# Antibody Fv mutations against an SDR family oxidoreductase

The target is an SDR family NAD(P)-dependent oxidoreductase from Pseudomonadota.

Target sequence (residues written without a prefix): MRMNRLLNKVAIITGASSGIGRTTAKLFAQEGAEVVVAARREHELDLLVTEIVQAGGEAKAFTGDFS

Starting Fv (H: for heavy, L: for light, each chain numbered sequentially): VH: QVQLVQSGAEVKKPGASVKVSCKASGYTFTGYNINWVRQAPGQGLEWMGWINPRRGRTNYAQKVQGRVTMTADTSTSTAYMDLRSLRSDDTAVYYCARQGNNPFSPHAFGMDVWGQGTTVTVSS VL: DIVMTQTPLSLSVTPGQPASISCKSSQSFKYESYSTFFYWYLQKPGQPPQLLIYEASNRASGVPDRFSGSGSGTDFTLKISRVEAEDVGIYYCMQGYETSYTFGQGTKVEIK

Co-folded model of the target and the binder:
């Protein structure tokens, strides 16, 4: 049985447009977190947000330099 | 063997409500969202919303926001769409369709299996 | 509102000839759509819709290779290399954007 280990938690993930940040955002959303994702490139954040929310998760994007 | 079977046709008067069921079989019910799509006579397809059965999260099309409630019962693998305050322009065939809900597998976000449709007629 | 515009709305094709259907998204999209969330469906007479193409260009299971999809950004195309009698029906494009889906208005394909 999968556990909702992050249900009702908010996770803020910087550097979320690629690599480990992107994977972490999806994993946290699968575990029930609302994910706030931040990175420089708006386009790549829009893809990530859409992947999460169309899967039934919750995500929001903020663009800017968070490195 | 993957199958969605919907409840039968309904005839309603304006102002009433209708609840259409969609029973899933042959797959892991919580691994897919259930979308609802309707089609008025002679018209195209109109997306109404989806429900994620795992957490009960929903998202509704703006045109039906406030009038629709989508629910899912994981113990019976059944999704429901309840449309209230019916109007004559709600007359349509209502379809349920499954959509993958794994964010690592967006290739499965297409609606690959559809129910047979439920005709809802709203007339005085 | 976001609009998906299909052209033509109706197409009459001699059997064995090619067919092409265009789908364009409106400029009102806040962000450009990606091919990842772009789909084609066929609704044969008297049937529910069936998925033909996902991710703009990938055929769904059981779909013959005479169907091909292409495009990106706001412009997408479905091609049928040789139309057969079983291809008759209404073709819909669909695009996902954030939490929602939008269908095109449909293209009716008939055999001449």
């Amino acid at each position: 049985m999968r556990m909702n280990r992050l249900l009702n938690k908010v996770a803020i993930i910087t550097g979320a447009s690629s690599g480990i940040g992107r994977t972490t955002a999806k994993l946290f959303a699968q575990e029930g977190a609302e994910v706030v994702v931040a990175a420089r490139r708006e386009h790549e954040l829009d893809l990530l947000v859409t992947e999460i929310v169309q899967a039934g998760g919750e995500a929001k994007a903020f663009t800017g330099d968070f490195s | 063997q993957v199958q969605l079977v919907q409840s039968g046709a309904e005839v309603k008067k304006p102002g009433a409500s209708v609840k259409v069921s969609c029973k899933a079989s042959g797959y892991t019910f919580t691994g897919y969202n259930i979308n609802w799509v309707r089609q008025a006579p002679g018209q195209g397809l109109e997306w109404m919303g989806w429900i994620n059965p795992r957490r009960g999260r929903t998202n509704y099309a703006q045109k039906v926001q406030g009038r629709v409630t989508m629910t899912a019962d994981t113990s019976t693998s059944t999704a429901y769409m309840d449309l209230r305050s019916l109007r004559s322009d709600d007359t349509a065939v209502y379809y349920c369709a499954r959509q993958g809900n794994n964010p690592f597998s967006p290739h499965a976000f297409g609606m690959d299996v559809w129910g047979q449709g439920t005709t809802v007629t709203v007339s005085s | 509102d976001i609009v998906m515009t299909q052209t033509p709305l109706s197409l009459s094709v001699t059997p064995g000839q090619p067919a092409s259907i265009s789908c364009k998204s409106s400029q009102s999209f806040k962000y450009e759509s990606y091919s990842t969330f772009f789909y084609w469906y066929l609704q044969k007479p008297g049937q529910p819709p069936q998925l033909l193409i996902y991710e703009a260009s990938n055929r769904a299971s059981g779909v013959p290779d005479r169907f091909s999809g292409s495009g990106s950004g706001t412009d997408f195309t479905l091609k049928i290399s040789r139309v057969e009698a079983e291809d008759v029906g209404i073709y819909y494009c669909m695009q996902g954007y954030e939490t929602s889906y939008t269908f095109g208005q449909g293209t009716k394909v008939e055999i001449k």

All structures and binding effects here are computed predictions, not measurements.

## H:F109Y

The mutant is H:F109Y, and its predicted classification is affinity-reducing. In the starting design, this CDR-H3 phenylalanine rests against E51, Q54 and A55 on a target helix. Tyrosine adds only a hydroxyl, but a buried hydroxyl needs room and a hydrogen-bond partner, and it may find neither here. That is a guess, since the mutant cannot be placed reliably on the target. The starting design stays.

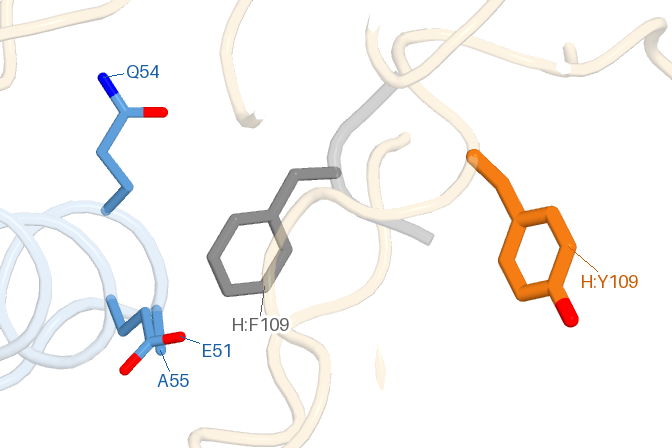
H:F109Y laid onto the earlier design's pose, with the old side chain in gray, the new one in orange and target residues E51, Q54 and A55 in blue. Here and below, any dashes link polar atoms that lie close in one sampled model; the discussion ignores those that don't recur across predictions.

## L:Y34M

From what the model says, L:Y34M likely has little effect on binding. The CDR-L1 tyrosine lies against L47 and hydrogen-bonds to the backbone of target H43. Methionine gives up that bond but keeps the leucine contact, which suggests that a flexible nonpolar side chain can do much the same job. With no gain, the tyrosine is kept.

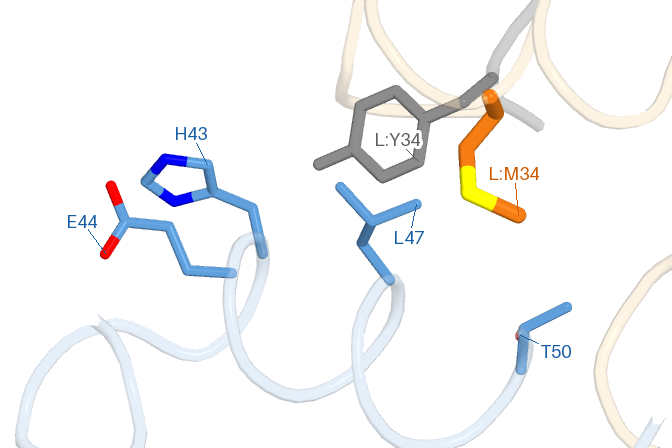
L:Y34M with target residues H43, E44, L47 and T50.

## H:G100P

Per the model, binding after H:G100P moves downward relative to the starting design. This CDR-H3 glycine only grazes Q54, so there is little direct contact to lose, and the mutant gives no trustworthy structure to inspect. Glycine allows backbone angles that proline forbids, so a change in loop shape is a plausible cause. The mutation is dropped.

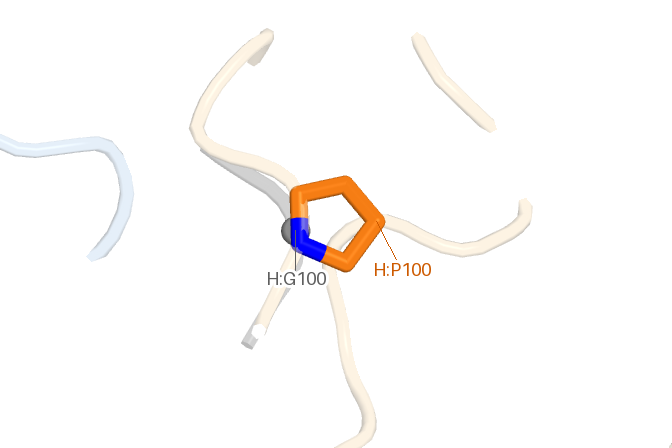
H:G100P, with no target residue near enough to draw.

## L:E98Q

L:E98Q is classed as affinity-enhancing in the prediction. The backbone of this CDR-L3 residue already hydrogen-bonds to Q54, and with glutamine it also bonds to T50. Over in CDR-H2, H:R54 picks up a hydrogen bond to N4.

Glutamine is about the size of glutamate but uncharged. The target helix here carries the acidic D46 and E51, so removing a negative charge may let the loop settle against it more easily. This mutant becomes the best design so far.

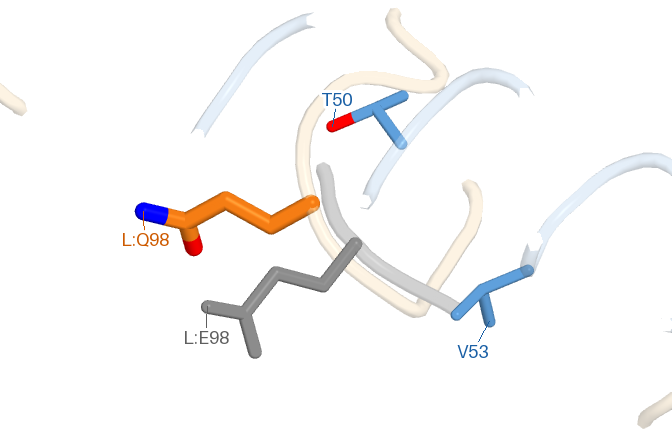
L:E98Q with target residues T50 and V53.

## H:N102F and L:Q98R

Going by the model, combining H:N102F with L:Q98R likely diminishes binding by a wide margin. Beforehand, H:N102 hydrogen-bonds to Q30, and the L:Q98 backbone bonds to T50 and Q54. The mutant has no dependable pose, so its contacts are unknown. Phenylalanine cannot replace an amide's hydrogen bond, and arginine adds length and charge, but the blame cannot be divided between them. Both are discarded.

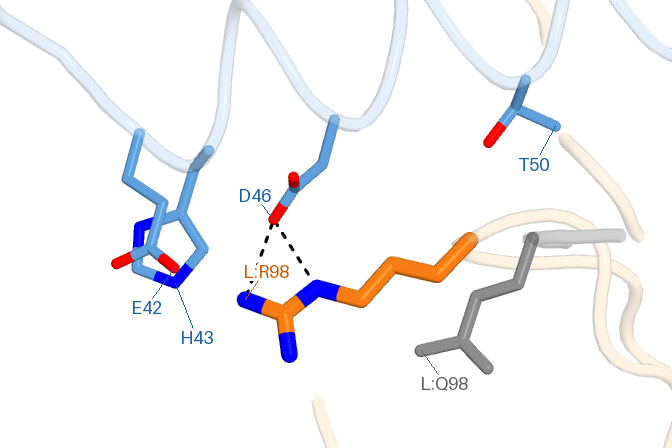
L:Q98R with target residues E42, H43, D46 and T50.

## H:G100P on the L:E98Q background

With H:G100P added to the best design so far, modelled binding moves sharply downward. Proline only brushes Q54 and A55, much as glycine brushed Q54. Elsewhere, H:N52 shifts its hydrogen bond from the backbone of A55 to that of G56, H:R55 trades its bond to N4 for contact with L7, and H:W50 meets V53.

These exchanges do not clearly explain so large a drop. Proline has now fared badly on two backgrounds, which fits a need for backbone freedom here. Glycine stays.

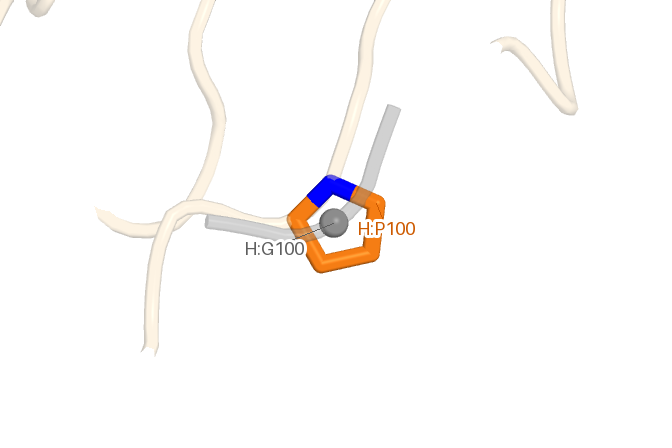
H:G100P in close-up, with no target residue within drawing range.

## H:R55W

For H:R55W, the computed classification is affinity-neutral. The CDR-H2 arginine hydrogen-bonds to N4 and the Q30 backbone and touches G32. Tryptophan loses those bonds and instead spreads across N4, L7, Q30, E31 and G32. Among other shifts, H:P103 gains contact with I52, and H:W50 swaps a hydrogen bond to Q54 for contact with V53. Broader packing may roughly repay the lost polar contacts. The mutation is not kept.

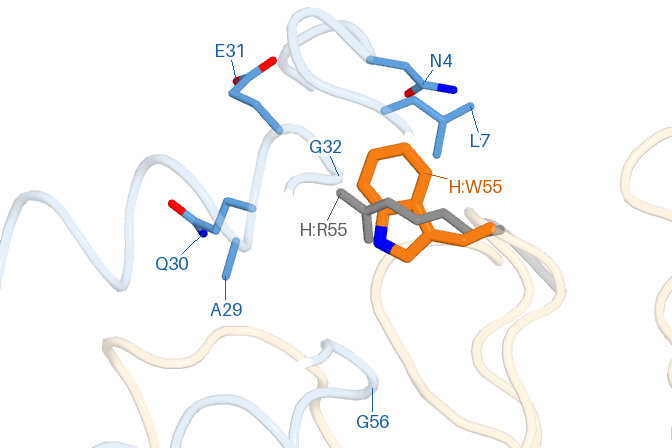
H:R55W with target residues N4, L7, A29, Q30, E31, G32 and G56.

## L:G96S

The model says L:G96S likely diminishes binding greatly. The backbone of this CDR-L3 glycine hydrogen-bonds to Q54, whereas serine hardly reaches that residue. H:W50 also loses its bond to Q54 and its packing against G56. New contacts, including a salt bridge from L:E32 to R41, do not make up the difference. Even a small side chain seems to disturb the fit around Q54, so the glycine is retained.

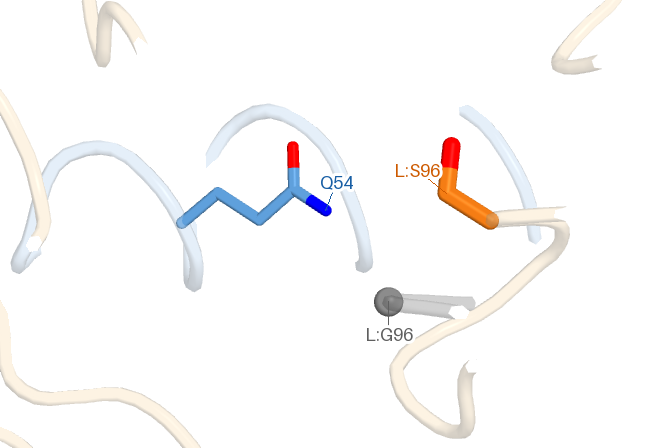
L:G96S with target residue Q54.

## L:Y101T

Per the model, binding after L:Y101T moves upward from the best design so far. The CDR-L3 tyrosine leans on Q54, while the smaller threonine scarcely touches it. H:W50 exchanges its Q54 bond for packing against V53, H:N52 moves its bond from the A55 backbone to the G56 backbone, and H:R54 now bonds to N4 through its own backbone.

Removing the ring may relieve crowding near Q54. However, similar heavy-chain shifts appear in mutants that fare no better, so the contacts alone do not explain the gain. L:Y101T is carried forward with L:E98Q.

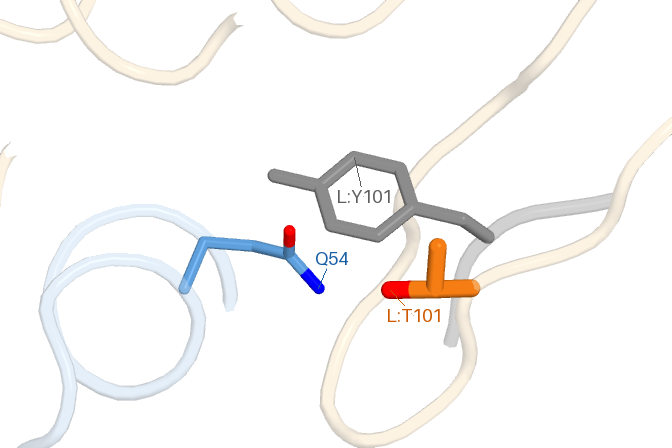
L:Y101T with target residue Q54.

## H:R55N and H:H107S

This mutant pairs H:R55N with H:H107S, and its predicted classification is affinity-enhancing. In the best design so far, H:R55 lies against L7 and G32 and bonds to the backbones of A29 and Q30. Asparagine only skims N4, L7, G32 and G56. At H:107 in CDR-H3, neither histidine nor serine makes lasting contact with the target.

No new interaction accounts for the improvement. A long arginine may cost about as much to pin down as its contacts return, or serine may suit the loop better, but neither mutation is tested alone. Both are carried forward.

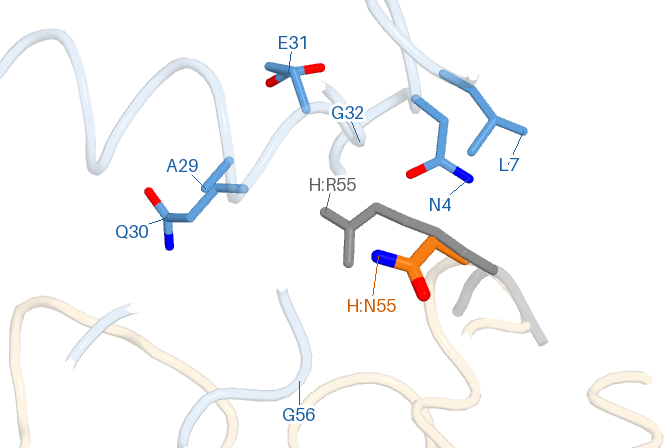
H:R55N with target residues N4, L7, A29, Q30, E31, G32 and G56.

## H:N52L

From what the model says, H:N52L likely weakens binding severely. This CDR-H2 asparagine sits against G56 and hydrogen-bonds to its backbone, in the loop just past the target helix. Leucine is similar in size but has no polar group to offer an exposed backbone. That is a likely reason, though the mutant's placement is too uncertain to check it. Asparagine stays.

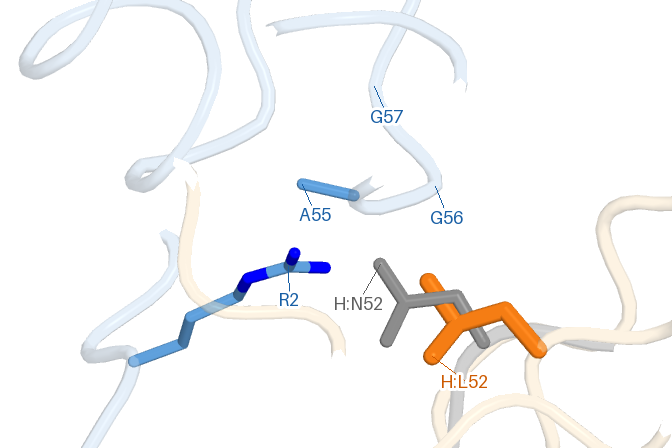
H:N52L with target residues R2, A55, G56 and G57.

## H:N101M

After H:N101M, predicted binding falls far below that of the best design so far. Asparagine and methionine both contact A55, so the visible changes lie elsewhere: neighbouring H:N102 loses its hydrogen bond to Q30, while H:R54 gains one to the Q30 backbone. The short polar side chain may help hold CDR-H3 in a shape that presents H:N102 to the target. The mutation is dropped.

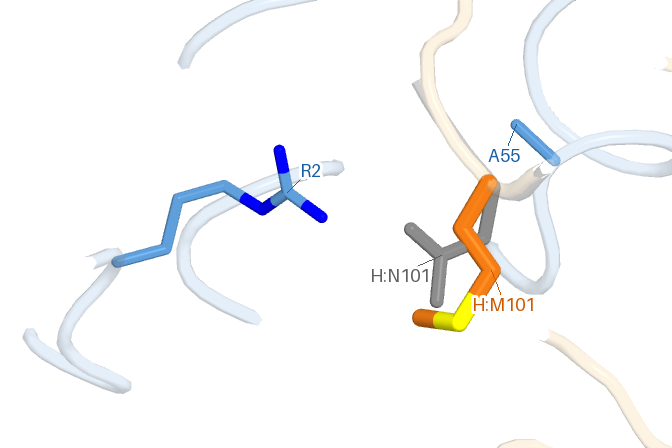
H:N101M with target residues R2 and A55.

## H:R57H

H:R57H is classed by the model as strongly affinity-reducing. This CDR-H2 arginine forms a salt bridge with E58, hydrogen-bonds to the G32 backbone and lies along G57 and E58. Histidine still touches G32 and E58 but makes neither polar interaction, and H:Q99 loses a hydrogen bond to Q54 as well. Shorter and mostly neutral, histidine probably lacks the reach and charge that this spot calls for. Arginine is kept.

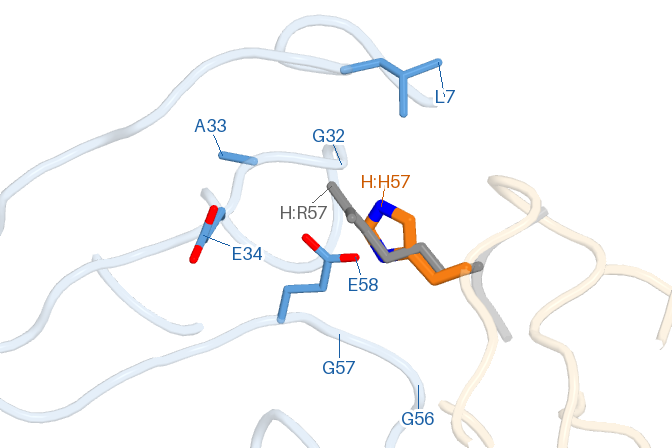
H:R57H with target residues L7, G32, A33, E34, G56, G57 and E58.

## H:N101T and L:Y97S

The model suggests that H:N101T together with L:Y97S greatly diminishes binding. Threonine keeps the A55 contact, but H:N102 and H:F104 both lose their hold on Q30. In CDR-L3, the tyrosine's hydrogen bond to D46 gives way to a bond from the serine backbone to Q54. L:Q98 rearranges against D46 and T50, and the L:S100 backbone gains a bond to Q54.

The loss at Q30 echoes H:N101M and supports a loop-shaping role for the asparagine, although the missing tyrosine could matter as much. Neither mutation is kept.

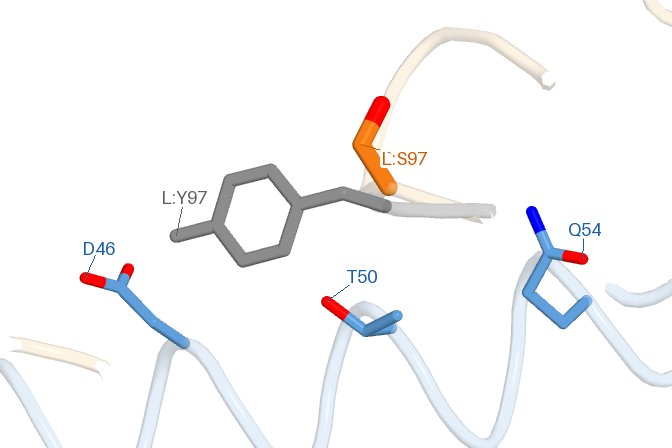
L:Y97S with target residues D46, T50 and Q54.

## L:N58K

Per the model, binding after L:N58K moves neither up nor down to any real extent. This CDR-L2 position has no persistent contact with the target as either asparagine or lysine. The added positive charge presumably lies too far from the target's acidic residues to help. The best design so far is unchanged.

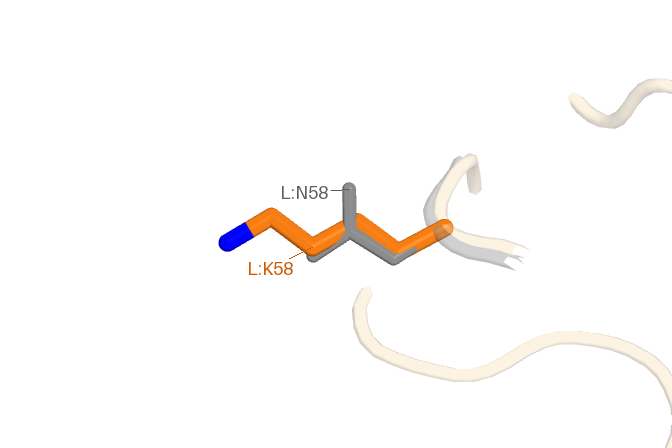
L:N58K, with no target residue close enough to show.

## H:T30K

The mutant H:T30K comes out as affinity-neutral in the prediction. The CDR-H1 threonine makes only glancing contact with M1, and lysine finds no steady partner. The position appears to sit on the rim of the interface, where this swap gains and loses little. Threonine stays.

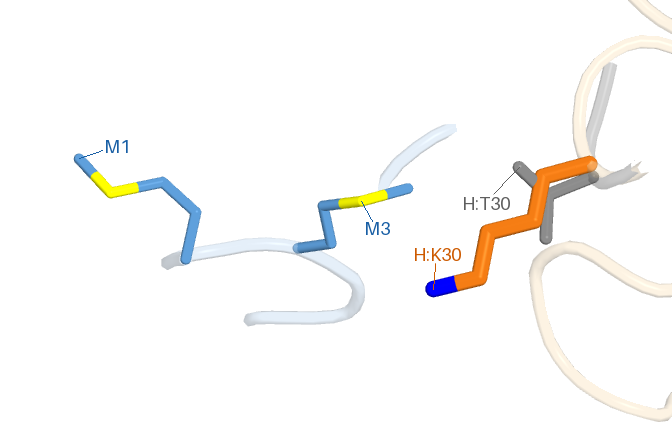
H:T30K with target residues M1 and M3.

## H:N52M

By the model's account, H:N52M likely reduces binding a great deal. Methionine still rests against G56 but loses asparagine's hydrogen bond to its backbone. Around it, H:N33 moves its bond from the Q54 backbone to that of A55, H:Q99 loses a bond to Q54, H:R57 shifts from G57 to G32, and H:R54 meets M3. Taken with H:N52L, this suggests that nonpolar contact cannot stand in for the amide. The mutation is discarded.

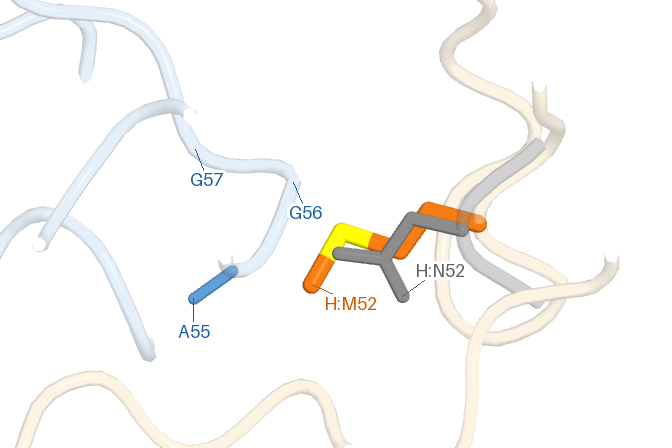
H:N52M with target residues A55, G56 and G57.

## L:E98Q, L:Y101T, H:R55N and H:H107S together

The best design overall carries these four mutations. It is predicted to bind far better than the starting design, and its interface is modelled with confidence.

Final sequence: VH: QVQLVQSGAEVKKPGASVKVSCKASGYTFTGYNINWVRQAPGQGLEWMGWINPRNGRTNYAQKVQGRVTMTADTSTSTAYMDLRSLRSDDTAVYYCARQGNNPFSPSAFGMDVWGQGTTVTVSS VL: DIVMTQTPLSLSVTPGQPASISCKSSQSFKYESYSTFFYWYLQKPGQPPQLLIYEASNRASGVPDRFSGSGSGTDFTLKISRVEAEDVGIYYCMQGYQTSTTFGQGTKVEIK

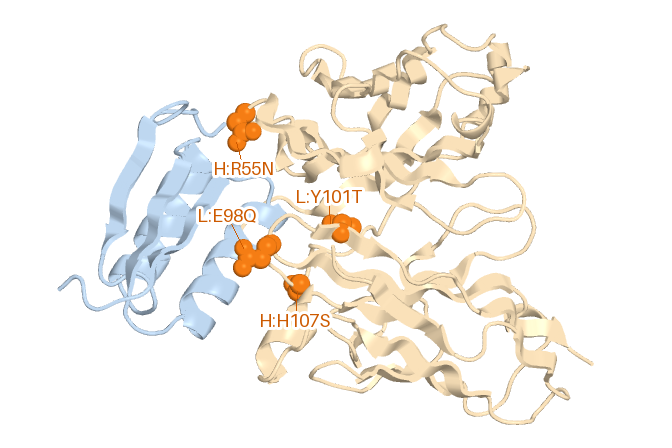
The whole final complex, with the target in pale blue, the binder in pale orange and the side chains that differ from the start as orange spheres.

## What this target wants from a binder

The predictions favor a binder that surrounds Q54 and A55 at the end of the target helix and follows the loop through E58. H:N33, H:Q99 and the L:Q98 backbone hydrogen-bond to Q54. Along the loop, the preferred side chains are a small amide at H:52 for the G56 backbone and a long, positively charged arginine at H:57 for E58.

Aromatic rings supply much of the modelled packing: H:F109 against E51, Q54 and A55, L:F37 against L47, T50 and E51, and H:W50 against V53 and G56. H:P103 and H:F104 cover the helix bearing K26 and Q30, while H:N102 bonds to Q30, apparently supported by asparagine at H:101. Near the acidic D46, neutral glutamine is favored over glutamate at L:98, and both it and L:Y97 hydrogen-bond to that aspartate in the final design.

More contact is not always favored. Threonine outranks tyrosine at L:101, and the smaller H:N55 and H:S107 do better as a pair. The swaps tried at L:34, L:58 and H:30 make little predicted difference.

The predictions argue against proline for H:G100, serine for L:G96, nonpolar replacements for H:N52 or H:N101, histidine for H:R57, and an added hydroxyl on H:F109.